# Substitutions in a minibinder against ribosomal protein bL27

The target is large ribosomal subunit protein bL27 from *Phytoplasma australiense*.

Target sequence: ASKKGAGSTRNGRDSHSKRLGAKLSDGQIAKAGSIIYRQRGTKIYPGFNVGLGGDDTLFAKISGIIKYESKRGNRKKVSVYPQ

Starting binder sequence: PPRPLSPGEVERTLRRIARDYVRARRRLRRAGPPTREQLTQAFMRMFSAAGETGLSEQVSDQELYAAADREARQ

Computed backbone of the complex, before any changes:
Amino acid sequence: ASKKGAGSTRNGRDSHSKRLGAKLSDGQIAKAGSIIYRQRGTKIYPGFNVGLGGDDTLFAKISGIIKYESKRGNRKKVSVYPQ
Amino acid sequence: PPRPLSPGEVERTLRRIARDYVRARRRLRRAGPPTREQLTQAFMRMFSAAGETGLSEQVSDQELYAAADREARQ
């Protein structure tokens, strides 16, 4: 009988090596270049003055006040407005 | 808040930030194919530098991209 070693996958769940989610909240002041939201995929879309990195990180392009907005349905975006 | 940059300071700062970004990307490529996270971090550092110098209040992101593009063509 071909036998299987104990090829256990100990971890099929999400990893905690990098923490996802909001790094700055609605109404906070972001500095240019700072991370606003870490995500896998585009749960939240970039609005005004917000950049989307190749790893889907949302970051501030300028310093300003963060505003999260809900759009039609379940779509959300985040923008940065100058003070 | 940072004081306004003179026109000469704007030009020099823009070129320096663009050059630093291009050099950072070249270092990443020499070490092997860069990850998306590494490229994102380099990209964010360009905007961080523009913010720290006050440049981001005097130039657009398109001007930053154009400066980076010009530096990369050298």

However plausible they look, all structures and binding effects here are computed rather than measured.

## Mutant 1

Q: What affinity change is expected from two binder substitutions, arginine 36 to lysine and tyrosine 65 to glutamate?

A: A predicted increase, making this mutant the incumbent, the design on which further substitutions are built. In binder helix 2, Lys36 rests against the target's Gly54 and Asp55, as arginine did. In helix 3, Glu65 replaces tyrosine's hydrogen bond to target Lys61 with a salt bridge. Pairing opposite charges plausibly helps, although neither substitution is tested alone.

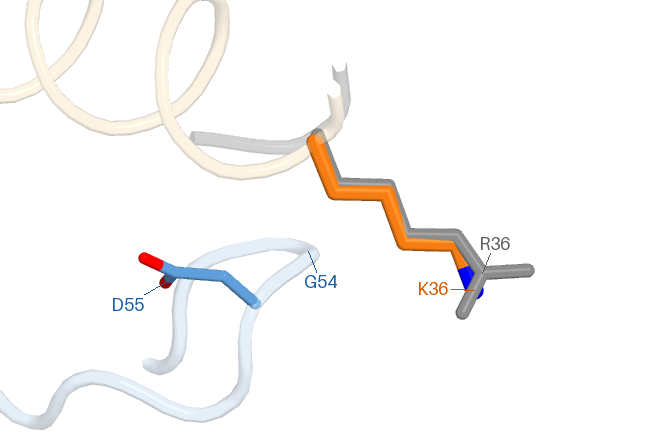
Arginine 36 to lysine, with the old side chain gray, the new one orange, and target Gly54 and Asp55 blue. Each close-up shows one of several predicted models, with close polar atoms joined by dashes; the description keeps to bonds found in a majority of the models.

## Mutant 2

Q: What happens to modelled affinity when we change the binder's serine 48 to leucine and glutamate 65 to tyrosine?

A: It falls steeply, and the incumbent stays. Leu48, in helix 2, only grazes target Ala32 and Gly33, as serine did. Tyr65 gives up the salt bridge to target Lys61, and binder Asp61 stops packing against that lysine too. Weaker engagement of the lysine is a likely cause, though leucine's bulk may contribute.

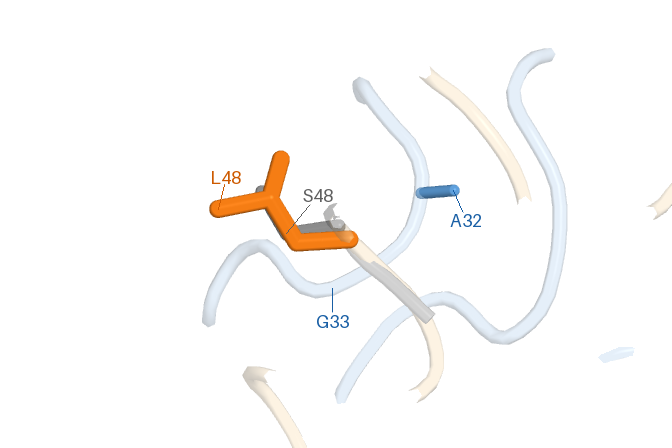
Serine 48 to leucine, beside target Ala32 and Gly33.

## Mutant 3

Q: Is changing the binder's threonine 40 to tyrosine and serine 48 to phenylalanine beneficial, detrimental or neutral?

A: Highly detrimental, by prediction. In the incumbent's helix 2, Thr40 nestles against target Gly53 and Asp55, hydrogen bonding to the Asp55 side chain and the backbone of Gly54 and Asp55. The mutant cannot be placed reliably on the target. An aromatic ring may be too large for threonine's niche, or for position 48.

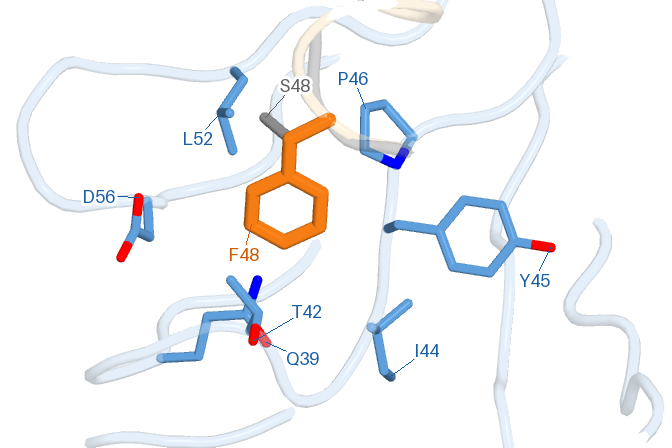
Serine 48 to phenylalanine, with the old binder overlaid on the new pose near target Tyr45, Pro46 and Leu52.

## Mutant 4

Q: Does changing phenylalanine 43 to isoleucine, methionine 44 to threonine and phenylalanine 47 to leucine make this a better binder?

A: No, it is predicted to be a far worse one. All three original helix 2 residues gather around target Phe59, with Met44 also reaching target Ile35 and Phe47 reaching target Lys61. No dependable bound arrangement emerges, perhaps because the smaller side chains cannot cover this hydrophobic patch.

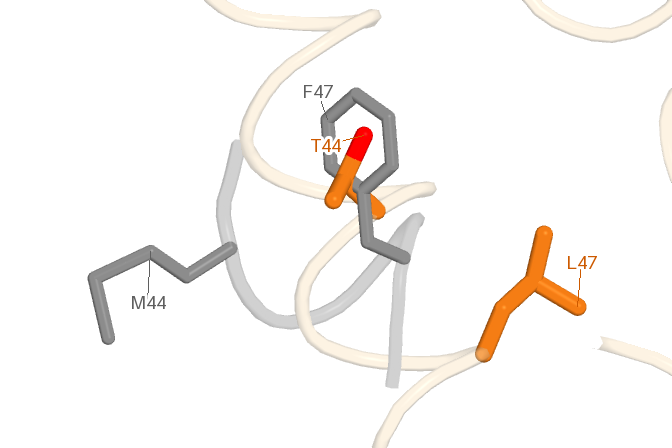
Methionine 44 to threonine and phenylalanine 47 to leucine, with the old binder overlaid on the new pose.

## Mutant 5

Q: True or false: changing the binder's methionine 44 to alanine, aspartate 61 to alanine and glutamate 65 to tyrosine strengthens binding.

A: False; computed binding is weaker than the incumbent's. Ala44 still touches target Phe59 but falls short of target Ile35. Ala61 stays against target Lys61 and Tyr65 brushes it, yet both salt bridges are gone. Elsewhere, binder Phe43 loses target Phe59, and binder Thr40 loses its hydrogen bond to the backbone of target Asp55. Lost packing and lost charge pairing could both matter.

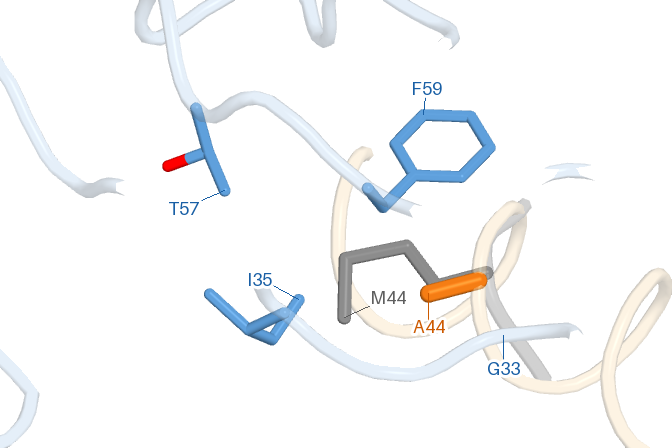
Methionine 44 to alanine, with target Gly33, Ile35, Thr57 and Phe59.

## Mutant 6

Q: Does changing the binder's threonine 40 to histidine and glycine 51 to leucine raise, lower or preserve binding?

A: It sharply lowers predicted binding. The incumbent's Gly51, further along helix 2, just skims target Ala32, so leucine may lack room there. Histidine may also fail to reproduce threonine's hydrogen bonds to the target's Gly54–Asp55 loop. The mutant's placement is too uncertain to check either idea.

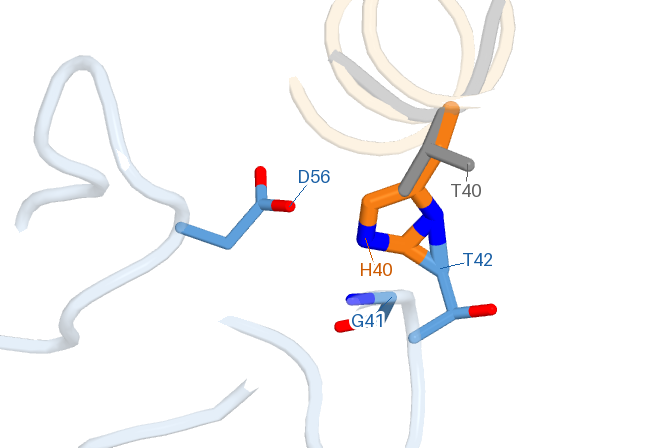
Threonine 40 to histidine, with the old binder superimposed on the new pose by target Gly41, Thr42 and Asp56.

## Mutant 7

Q: How is affinity expected to respond to threonine 40 to lysine plus methionine 44 to histidine in the binder?

A: With a large predicted decrease. Lysine might seem a natural partner for target Asp55, but its long, flexible chain is probably a poor replacement for a hydroxyl held close to the helix. Histidine brings polarity to a position that faced target Ile35 and Phe59. The new contacts cannot be assigned with confidence.

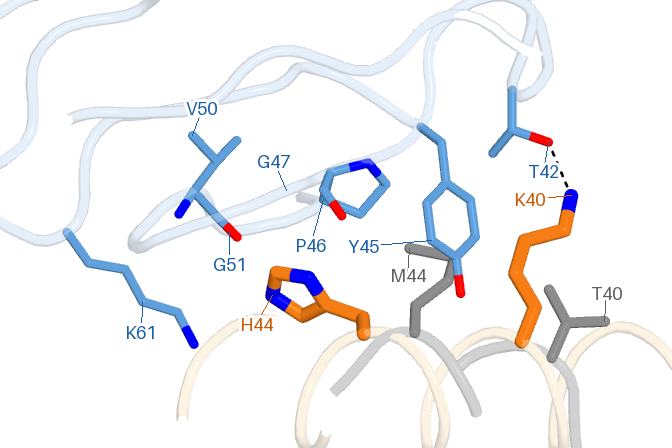
Threonine 40 to lysine and methionine 44 to histidine, overlaid in the new pose near target Tyr45, Val50 and Lys61.

## Mutant 8

Q: What happens to affinity when the binder carries threonine 40 to tyrosine and glycine 51 to isoleucine?

A: Modelled affinity drops far below the incumbent's. Two small residues that faced target loops, around Asp55 and Ala32 respectively, become bulky. Crowding is a reasonable inference, though there is no trustworthy complex to inspect.

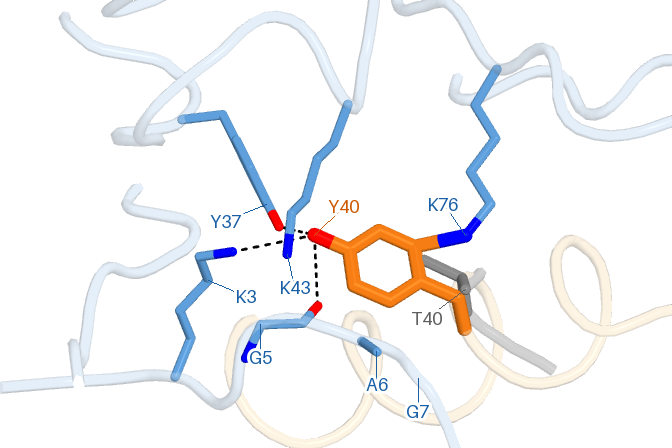
Threonine 40 to tyrosine, with the old binder superimposed on the new pose near target Lys3, Tyr37 and Lys43.

## Mutant 9

Q: Which label fits the binder substitutions methionine 44 to proline and alanine 50 to leucine: beneficial, detrimental or neutral?

A: Detrimental, with a large predicted loss. Binder Ala50 has no lasting target contact, whereas Met44 lies on target Ile35 and Phe59. Proline lacks that reach and tends to disrupt helices, making it the likelier cause, but how this mutant would dock is unresolved.

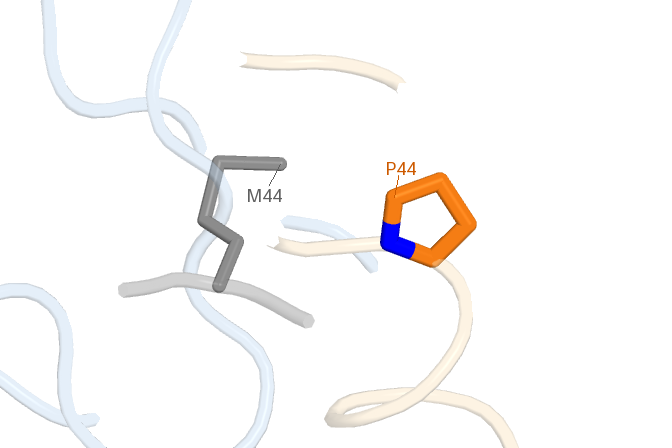
Methionine 44 to proline, with the old binder laid over the new pose.

## Mutant 10

Q: Does the binder improve with glutamine 38 to glutamate, serine 48 to alanine and glycine 51 to asparagine?

A: No, its predicted binding is much worse. The incumbent's contacts explain little: Gln38 makes no consistent contact, and Ser48 and Gly51 only brush the target loop around Ala32. The mutant has no reliable placement, possibly because asparagine needs more space than glycine.

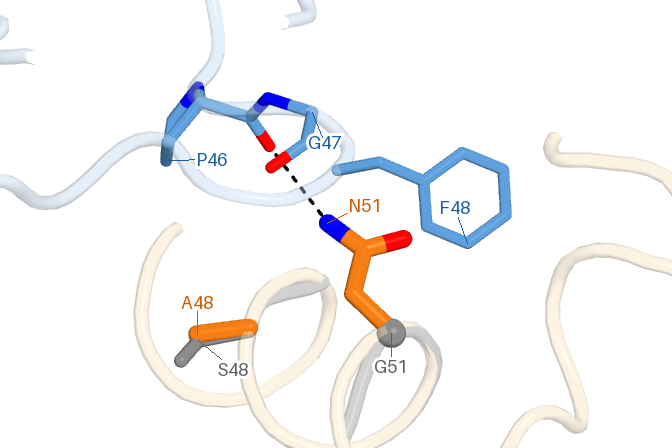
Glycine 51 to asparagine and serine 48 to alanine, overlaid in the new pose beside target Pro46, Gly47 and Phe48.

## Mutant 11

Q: True or false: the binder holds more tightly with threonine 40 to asparagine and methionine 44 to aspartate.

A: False; it is expected to hold far more weakly. Asparagine can form hydrogen bonds, but its geometry may not suit the target's Gly54–Asp55 loop. Aspartate would put a charge against target Ile35 and Phe59, where burial should be costly. No convincing complex is available to distinguish these explanations.

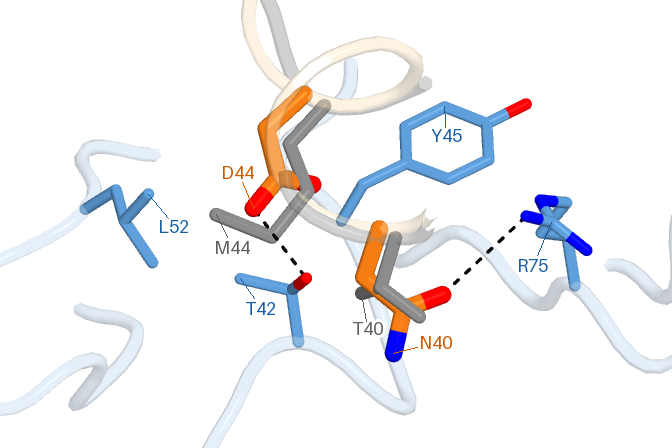
Threonine 40 to asparagine and methionine 44 to aspartate, overlaid in the new pose near target Thr42, Tyr45, Leu52 and Arg75.

## Mutant 12

Q: Is binding raised, lowered or preserved by changing the binder's phenylalanine 43 to isoleucine and methionine 44 to tyrosine?

A: Greatly lowered in the prediction, so mutant 1 remains the incumbent. Both replacements offer nonpolar surface, yet the binder's position becomes uncertain. This suggests that the patch at target Ile35 and Phe59 needs a matching shape as well as hydrophobicity.

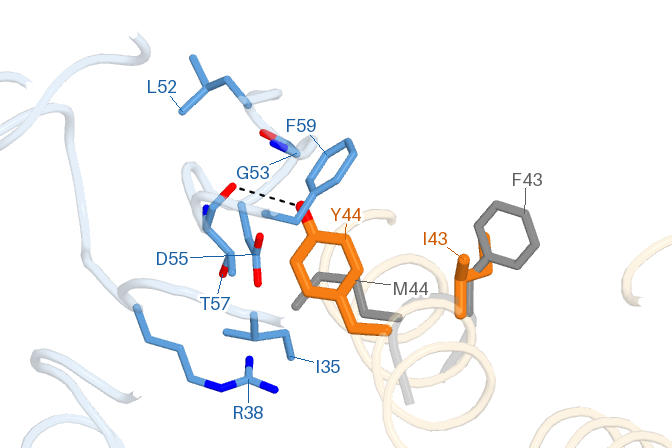
Phenylalanine 43 to isoleucine and methionine 44 to tyrosine, overlaid in the new pose by target Ile35, Thr57 and Phe59.

## Mutant 13

Q: What affinity change should we expect from threonine 35 to serine and phenylalanine 47 to tyrosine in the binder?

A: A computed increase, and this mutant becomes the incumbent. Binder position 35 lies in a loop, without persistent target contact before or after. Tyr47 keeps an aromatic ring against target Phe59 and Lys61. The contact partners are unchanged, so they do not explain the gain.

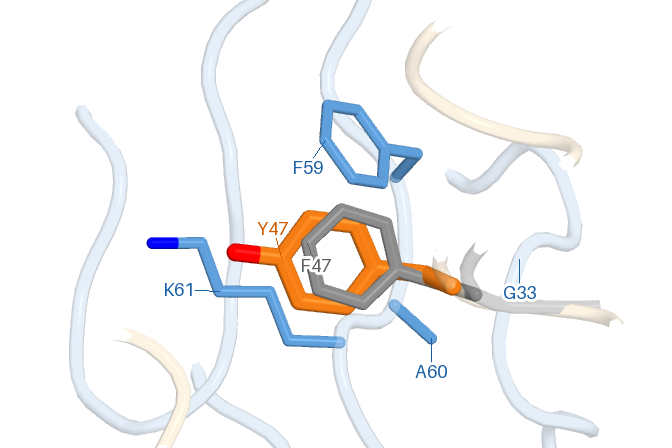
Phenylalanine 47 to tyrosine, with target Gly33, Phe59, Ala60 and Lys61.

## Mutant 14

Q: What happens to affinity when we change the binder's tyrosine 47 to phenylalanine, serine 48 to alanine and aspartate 61 to proline?

A: Predicted affinity rises slightly, and all three substitutions pass into the new incumbent. Phe47 still lies against target Phe59 and Lys61, and Ala48 grazes target Ala32 and Gly33 as serine did. In helix 3, Pro61 loses aspartate's salt bridge but touches target Ile62 as well as Lys61. That added packing may offset the loss, especially as binder Glu65 still pairs with the lysine, but no single substitution can be credited.

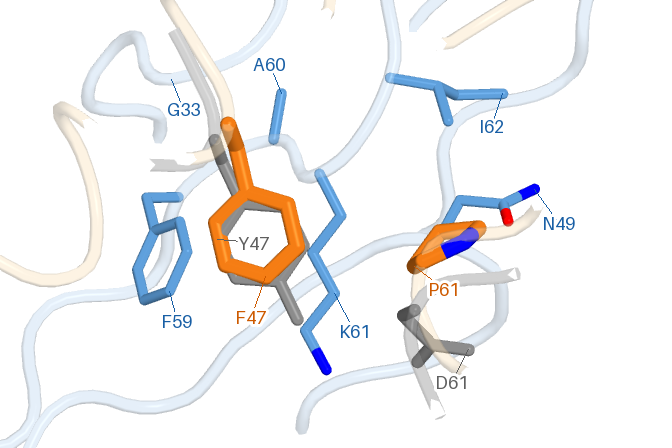
Tyrosine 47 to phenylalanine and aspartate 61 to proline, with target Phe59, Lys61 and Ile62.

## Mutant 15

Q: Beneficial, detrimental or neutral: lysine 36 to arginine with glycine 51 to isoleucine in the binder?

A: Strongly detrimental to predicted binding, so the incumbent stands. The mutant's contacts are uncertain, but Arg36 already sat against target Gly54 and Asp55 in the starting design. Suspicion therefore falls on Ile51 crowding target Ala32, consistent with the other mutants that replace this glycine.

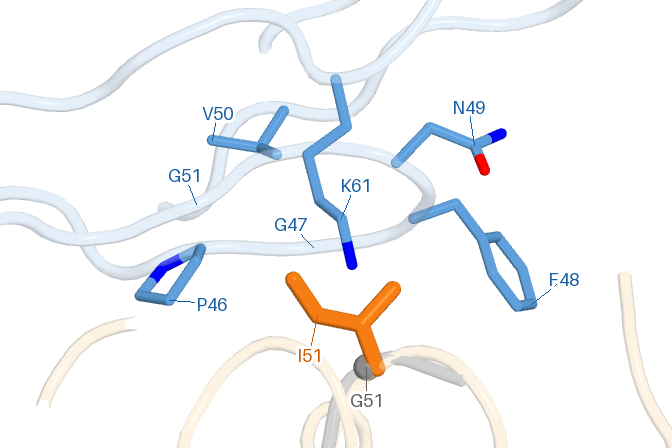
Glycine 51 to isoleucine, with the old binder overlaid on the new pose near target Phe48, Asn49 and Val50.

## What this target wants from a binder

The best design overall is mutant 14: PPRPLSPGEVERTLRRIARDYVRARRRLRRAGPPSKEQLTQAFMRMFAAAGETGLSEQVSPQELEAAADREARQ

It carries Ser35, Lys36, Ala48, Pro61 and Glu65 in place of the starting residues. Its interface is confidently modelled, and it is predicted to bind far better than the start.

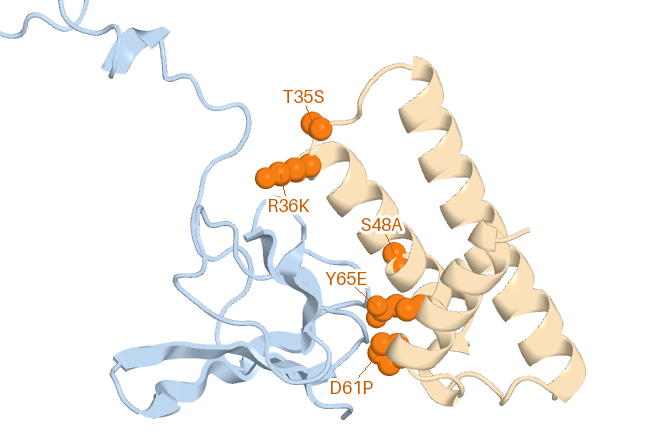
The final complex, with the target pale blue, the binder pale orange and side chains that differ from the start as orange spheres.

The predictions favor a hydrophobic face on binder helix 2 that covers target Phe59: phenylalanine at 43, a flexible methionine at 44 reaching target Ile35, and phenylalanine or tyrosine at 47. Alongside it, they favor a compact Thr40 hydrogen bonding to the target's Gly54–Asp55 loop. In the best design, binder Lys36 leans on that same loop, and binder Glu37 forms a salt bridge with target Arg38.

On helix 3, they favor glutamate at 65 to pair with target Lys61. Binder position 61 accommodates either aspartate for charge pairing or proline for packing.

They disfavor replacing binder Thr40 or Met44, shrinking the aromatic cluster, or leaving target Lys61 without an acidic partner. They also argue against bulk opposite target Ala32, preferring serine or alanine at binder position 48 and glycine at 51. Because every mutant combines substitutions, each preference is an inference from the series as a whole.